A phenylalanine on a surface loop marked the site addressed on the target, a heme-binding protein from Pseudomonadota. The site also included nonpolar strand residues and helices bearing acidic side chains.

Target sequence: MTKNSYTSHSITHQAAARLIAEATAASERVGFEPVIAIVDAAGNLKAFERSDKSSYLAVNIAIDKAYTAASFGLTTAQWVDLLEDRGASNLRYVPRVMAAAGGFPIMEDGAIIGGLGISGGSWSQDQEAGEAALQAFGQ

Starting antibody Fv: VH: QVQLVQSGAEVKKPGASVKVSCKASGYNFAVFPLHWVRQAPGQGLEWMGWILAYFDLTNYAQKVQGRVTMTADTSTSTAYMDLRSLRSDDTAVYYCARALYPLGLDVWGQGTTVTVSS VL: DIVMTQTPLSLSVTPGQPASISCKSSQSLVDSGTTTYLYWYLQKPGQPPQLLIYEVSNRASGVPDRFSGSGSGTDFTLKISRVEAEDVGIYYCMQYLKSRVTFGQGTKVEIK

Predicted structure:
Amino acid sequence: MTKNSYTSHSITHQAAARLIAEATAASERVGFEPVIAIVDAAGNLKAFERSDKSSYLAVNIAIDKAYTAASFGLTTAQWVDLLEDRGASNLRYVPRVMAAAGGFPIMEDGAIIGGLGISGGSWSQDQEAGEAALQAFGQ
Amino acid sequence: QVQLVQSGAEVKKPGASVKVSCKASGYNFAVFPLHWVRQAPGQGLEWMGWILAYFDLTNYAQKVQGRVTMTADTSTSTAYMDLRSLRSDDTAVYYCARALYPLGLDVWGQGTTVTVSS
Amino acid sequence: DIVMTQTPLSLSVTPGQPASISCKSSQSLVDSGTTTYLYWYLQKPGQPPQLLIYEVSNRASGVPDRFSGSGSGTDFTLKISRVEAEDVGIYYCMQYLKSRVTFGQGTKVEIK
Repeated sequence: MTKNSYTSHSITHQAAARLIAEATAASERVGFEPVIAIVDAAGNLKAFERSDKSSYLAVNIAIDKAYTAASFGLTTAQWVDLLEDRGASNLRYVPRVMAAAGGFPIMEDGAIIGGLGISGGSWSQDQEAGEAALQAFGQ
Repeated sequence: QVQLVQSGAEVKKPGASVKVSCKASGYNFAVFPLHWVRQAPGQGLEWMGWILAYFDLTNYAQKVQGRVTMTADTSTSTAYMDLRSLRSDDTAVYYCARALYPLGLDVWGQGTTVTVSS
Repeated sequence: DIVMTQTPLSLSVTPGQPASISCKSSQSLVDSGTTTYLYWYLQKPGQPPQLLIYEVSNRASGVPDRFSGSGSGTDFTLKISRVEAEDVGIYYCMQYLKSRVTFGQGTKVEIK
């Protein structure tokens, strides 16, 4: 009998809060004022933190980095490489695709459970902070 | 359980083509890159390229560029590697492997032996 | 493409003794952040490769703590603190910068 549903797993509230704390700490060590977004496995915003001095654009950039990374098993840095292919170049016009370093899939047991997006720094600062946060998170 | 199961051994003549299949199960096949790696007898591992099935996007190693085509059928979660104009030095075990951030190539197929002999 | 050079190409080790394998890349394996895209694999006889170490020093799930990775820049090392019979096989370093892959030549580890 074919089922009409499937099981999926999303990041918990407590895990998202812990990851926000790790990303905040990592951004301080790297030396910038972050915007941090976490989406669940369905791409819905789960947790968010904005530093007071961050640019207005950084808000949506962080959210869209998280969304983009949660959609596929690719970081948004890897999306940059993906979009250089002529067959994929028009994907940059798809709403909410954010091909700029600082977005990461959140993984557990080989499955995507959410996405992390960091903005507010340079692309390399956003990337560095996210890498450190996920390492400290235990990913 | 994440698995990659490959097609059986092939024996080919020089100048022919071979198509190796890799059937994925236990994960969303279309949204993770799938790599092909080969290993000639007594030799090391040689990367051939990857496919991202959802977008039908490929990236090939320079050595096999022009002779290889990687495709996928998302309805059956099956990837294919088609190598043309076979030479005796294409004799190898061909592996498929899933890429997963941050693990790299974390799950590998069992390998498919391709023998090219006159 | 990035060249990965392993030394030695062969090791013969007494059980319980340490082993060390060097891997050098022809260029930096860091992209836009601080992640170093360097991986270690073990291929046991008759088996496909299996992941041991990801991103220089992180052990994959189920990998014993006698395996450790280290390094920076272009120089990387895999150490086995006490070699066991099950560790026999060929060890490969791999780079994964920009989703392109290169392997080292492999290091065959045998028990004496």

All structures and outcomes were computed, and none was measured in the laboratory. Numbering is sequential along each chain; binder residues carry VH or VL, and all others belong to the target. Each variant was compared with its parent, the best design up to that round.

Round 1 combined VH valine 31 to tyrosine with VH phenylalanine 32 to lysine, and the predicted effect on binding was unfavorable. Both new residues lay against Phe72, but VH 31 lost its backbone hydrogen bond to Gly73, and VH 32 left Gly73, Met107 and Ile112. VH Tyr101 also lost Phe104. Lysine probably suited this nonpolar patch poorly, although the bulkier tyrosine could equally have displaced the loop.

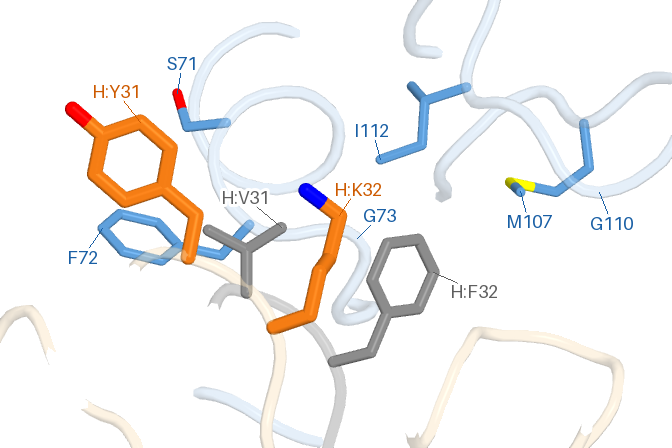
VH valine 31 to tyrosine and phenylalanine 32 to lysine near Phe72 and Met107, with old side chains gray, new ones orange and target residues blue. Here and below, any dashes link polar atoms that lie close in one sampled model; only those that persist from model to model count as bonds in the text.

In round 2, VH valine 31 to isoleucine showed no clear departure from the parent in predicted affinity. Isoleucine, β-branched like valine, preserved both the Phe72 contact and the backbone bond to Gly73.

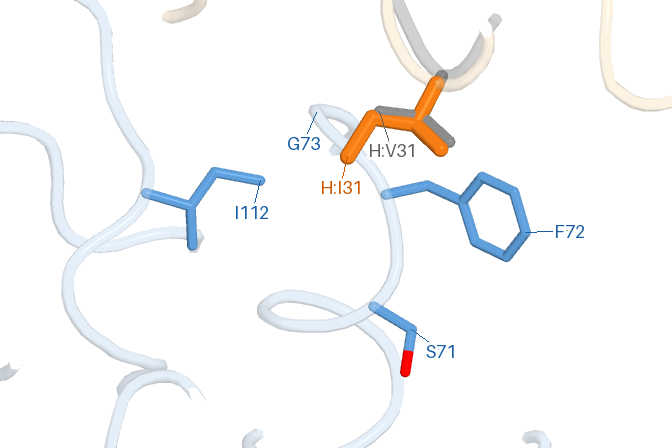
VH valine 31 to isoleucine beside Phe72 and Gly73.

The round 3 variant, VH tyrosine 101 to serine with VL asparagine 58 to leucine, was modelled as a far weaker binder. In the parent, VH Tyr101 rested against Thr75, Phe104 and Pro105, whereas VL Asn58 only grazed Gln135. Loss of the aromatic ring was the likelier cause, but the replacements were not separated and the variant could not be placed reliably.

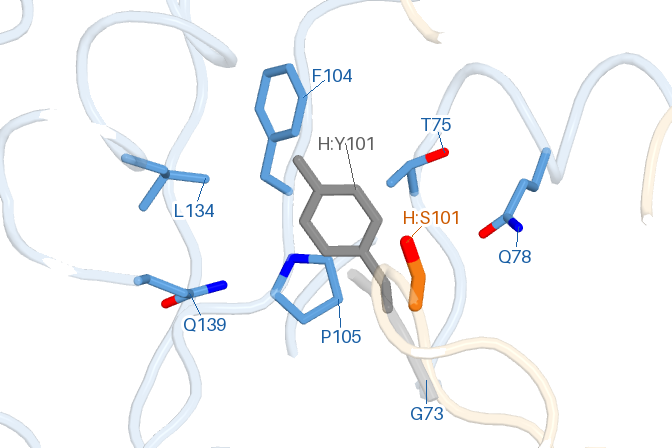
VH tyrosine 101 to serine, with Thr75, Phe104 and Pro105.

With VL lysine 98 to asparagine in round 4, predicted binding became much worse. The lysine had lain against Asp81, which was also close to the like-charged VL Asp31. Removing the positive charge may have left that repulsion uncompensated, although no dependable model of the complex emerged to show it.

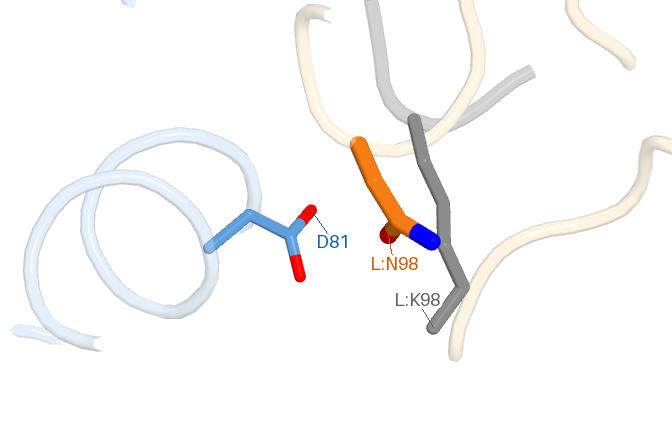
VL lysine 98 to asparagine, with Asp81.

In round 5, the VL asparagine 58 to threonine variant was expected to keep the parent's affinity. Either side chain merely brushed Gln135, consistent with a peripheral position. VH Tyr101 lost its Pro105 contact without evident cost.

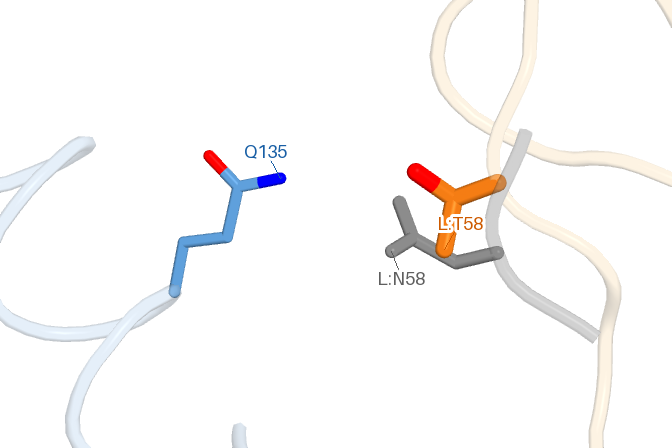
VL asparagine 58 to threonine near Gln135.

For VL threonine 34 to serine in round 6, the computed verdict was neutral. Threonine had contacted Glu128 and hydrogen-bonded to Glu131, while serine only skimmed that helix. A new hydrogen bond from VL Thr35 to Gln127 may have compensated, even as VL Glu55 came near the similarly charged Glu131.

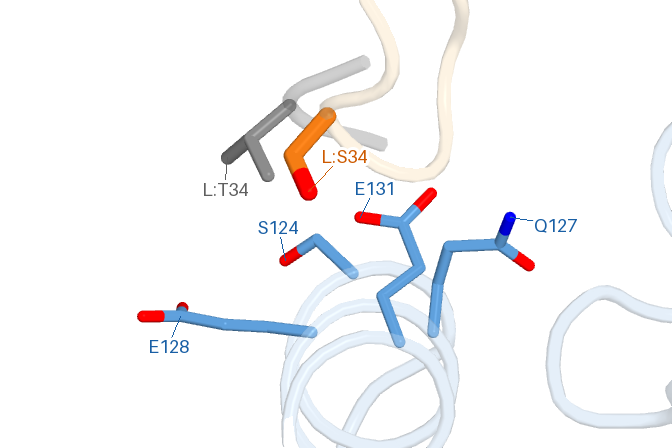
VL threonine 34 to serine near Glu128 and Glu131, with the parent superimposed on the new pose.

Round 7 paired VH phenylalanine 55 to isoleucine with VL serine 32 to threonine, and predicted affinity remained level. VH 55 kept Phe72 but gave up Trp79 and Leu91, and VH Tyr101 lost Pro105. Meanwhile, VL Thr32 settled against Ala101, Ser124 and Gln127, which serine had hardly reached. The losses and gains may have cancelled.

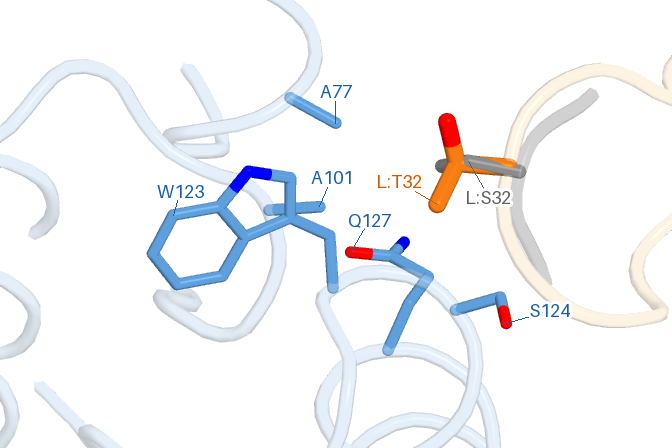
VL serine 32 to threonine among Ala101, Ser124 and Gln127.

In round 8, VH leucine 100 to asparagine was modelled as a binder about as effective as the parent. Leucine had made a nonpolar contact with Met107, whereas asparagine scarcely met Met107 or Gly110, suggesting that this packing contributed little.

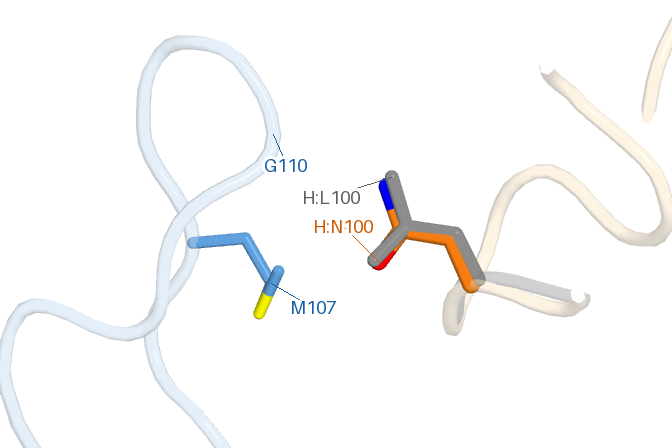
VH leucine 100 to asparagine near Met107 and Gly110.

With VH proline 33 to leucine in round 9, predicted binding improved. Both residues contacted Leu74, and VH Leu100 now also reached Gly110. The longer side chain may have fitted Leu74 better, or removing proline may have relaxed the loop. This variant succeeded the starting design as parent.

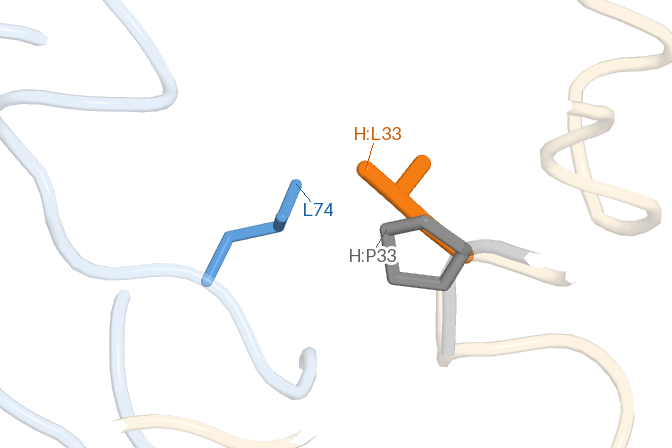
VH proline 33 to leucine beside Leu74.

The round 10 variant, VH phenylalanine 32 to valine, was expected to retain the parent's affinity. The ring had covered Gly73, Met107 and Ile112, yet valine made no persistent target contact. The contacts did not explain this tolerance, which suggested that the round 1 decline involved more than losing the ring.

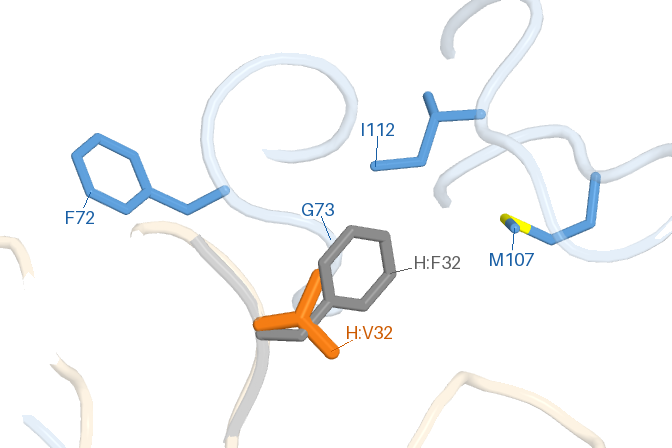
VH phenylalanine 32 to valine, with Gly73, Met107 and Ile112.

Round 11 repeated VL threonine 34 to serine on the new parent, and the prediction was again neutral. Serine relinquished the Glu131 bonds, VL Thr35 lost its backbone bond to that residue, VL Glu55 approached it, and VH Leu100 left Gly110. In possible compensation, VL Thr35 and VL Asn58 hydrogen-bonded to Gln127 and Gln135, respectively, and VL Asp31 was no longer close to Asp81.

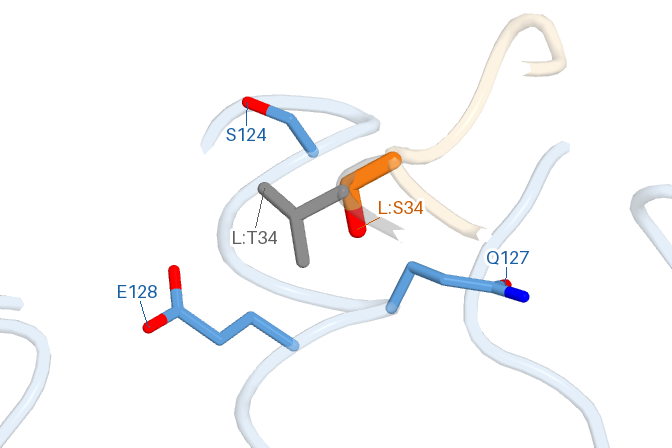
VL threonine 34 to serine near Ser124, Gln127 and Glu128, with the parent superimposed on the new pose.

In round 12, VL serine 32 to asparagine left computed affinity essentially unchanged. Serine had lightly touched Ala77, Ala101, Ser124 and Gln127, and asparagine only grazed Ser124. Neither polar residue engaged this surface closely.

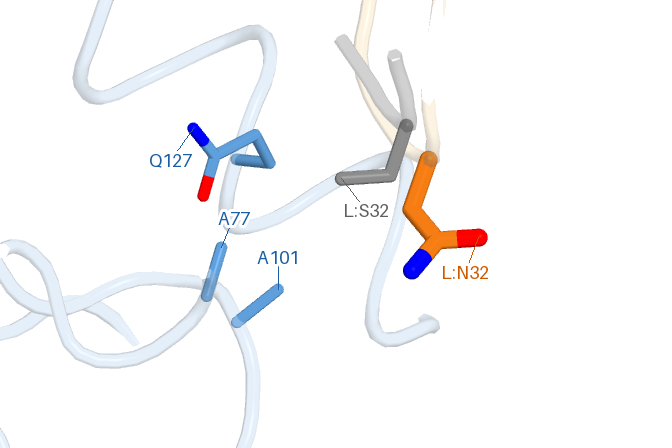
VL serine 32 to asparagine near Ala77, Ala101 and Gln127.

The round 13 variant, VL serine 32 to valine with VL serine 99 to leucine, was predicted to be a stronger binder. VL Val32 fitted against Ser124 and Gln127. Where VL Ser99 had just reached Gln78, leucine lay across Gln78, Asp81 and Leu82 and formed a backbone hydrogen bond to Asp81. VL Asp31 and VL Lys98 both disengaged from Asp81, and VH Leu100 left Gly110. Added nonpolar packing and reduced repulsion plausibly helped, but neither replacement could be credited alone. Both were carried forward.

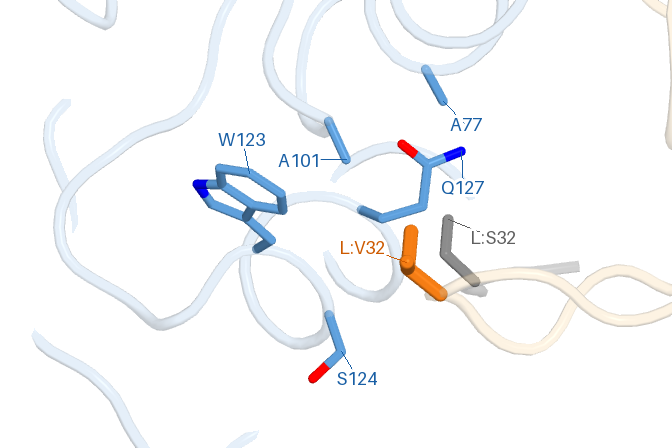
VL serine 32 to valine near Ser124 and Gln127.

When round 14 combined VH valine 31 to isoleucine with VH leucine 100 to serine, modelled binding became stronger. VH Ile31 retained the Phe72 and Gly73 interactions, while VH Ser100 largely withdrew from Met107. Elsewhere, framework residue VH Val2 met Gly110, and VL Thr35 pressed against Glu131. Isoleucine alone had been neutral on an earlier parent, so the smaller serine or the combination may have let the Fv seat differently. Both replacements were kept.

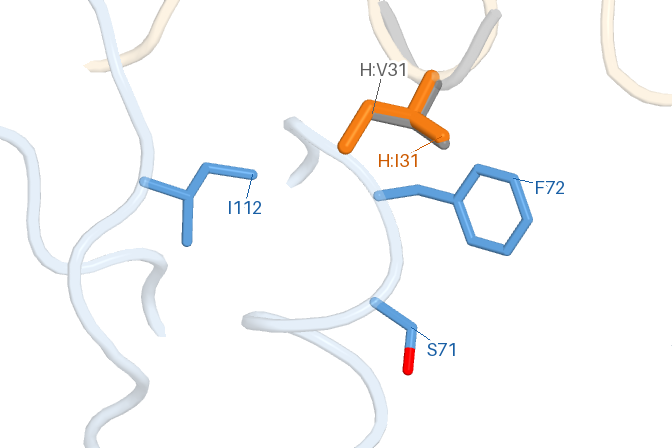
VH valine 31 to isoleucine near Ser71, Phe72 and Ile112.

In round 15, the variant carrying VH tyrosine 54 to methionine and VL leucine 99 to valine was expected to lose affinity. Methionine maintained the Phe72 contact. Valine kept the backbone bond to Asp81 but lost the packing across Gln78, Asp81 and Leu82, and a hydrogen bond to Glu131 passed from VL Tyr37 to VL Thr34. Valine's shorter reach offered a likely explanation, although loss of the VH ring could have contributed.

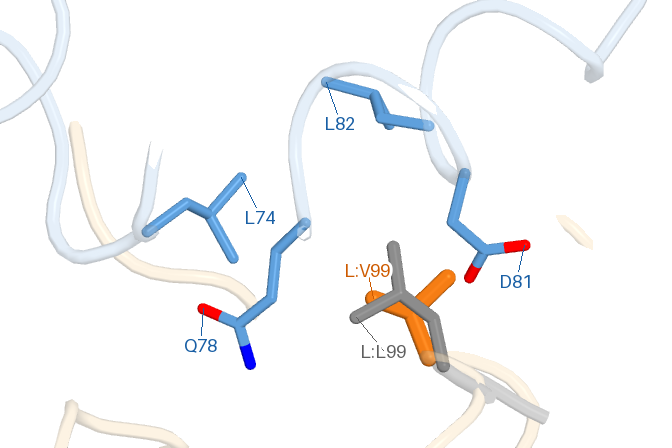
VL leucine 99 to valine beside Gln78, Asp81 and Leu82.

The round 14 design was the best overall and ranked far above the start in predicted binding. It carried VH Ile31, VH Leu33, VH Ser100, VL Val32 and VL Leu99.

Final sequence: VH: QVQLVQSGAEVKKPGASVKVSCKASGYNFAIFLLHWVRQAPGQGLEWMGWILAYFDLTNYAQKVQGRVTMTADTSTSTAYMDLRSLRSDDTAVYYCARASYPLGLDVWGQGTTVTVSS VL: DIVMTQTPLSLSVTPGQPASISCKSSQSLVDVGTTTYLYWYLQKPGQPPQLLIYEVSNRASGVPDRFSGSGSGTDFTLKISRVEAEDVGIYYCMQYLKLRVTFGQGTKVEIK

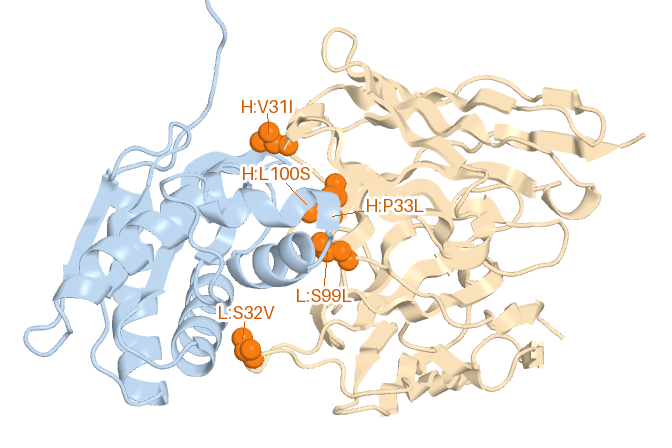
The final complex, with the target pale blue, the binder pale orange and side chains that differ from the start as orange spheres.

Overall, the predictions favored nonpolar coverage of Phe72 by VH Ile31, VH Leu52, VH Tyr54 and VH Phe55, with a β-branched residue at VH 31 preserving the backbone bond to Gly73. They preferred leucine to proline at VH 33 against Leu74. Paired replacements supported an aromatic residue at VH 101 against Phe104 and Pro105, a small one at VH 100, valine at VL 32, and leucine at VL 99 spanning Gln78 to Leu82. The acidic helices were matched by hydrogen-bond donors at VL 34, VL 35 and VL 37 around Glu131, and by lysine at VL 98, tested only while it lay against Asp81. The changes to avoid, by prediction, were asparagine at VL 98 and three pairs: VH Tyr31 with VH Lys32, VH Ser101 with VL Leu58, and VH Met54 with VL Val99.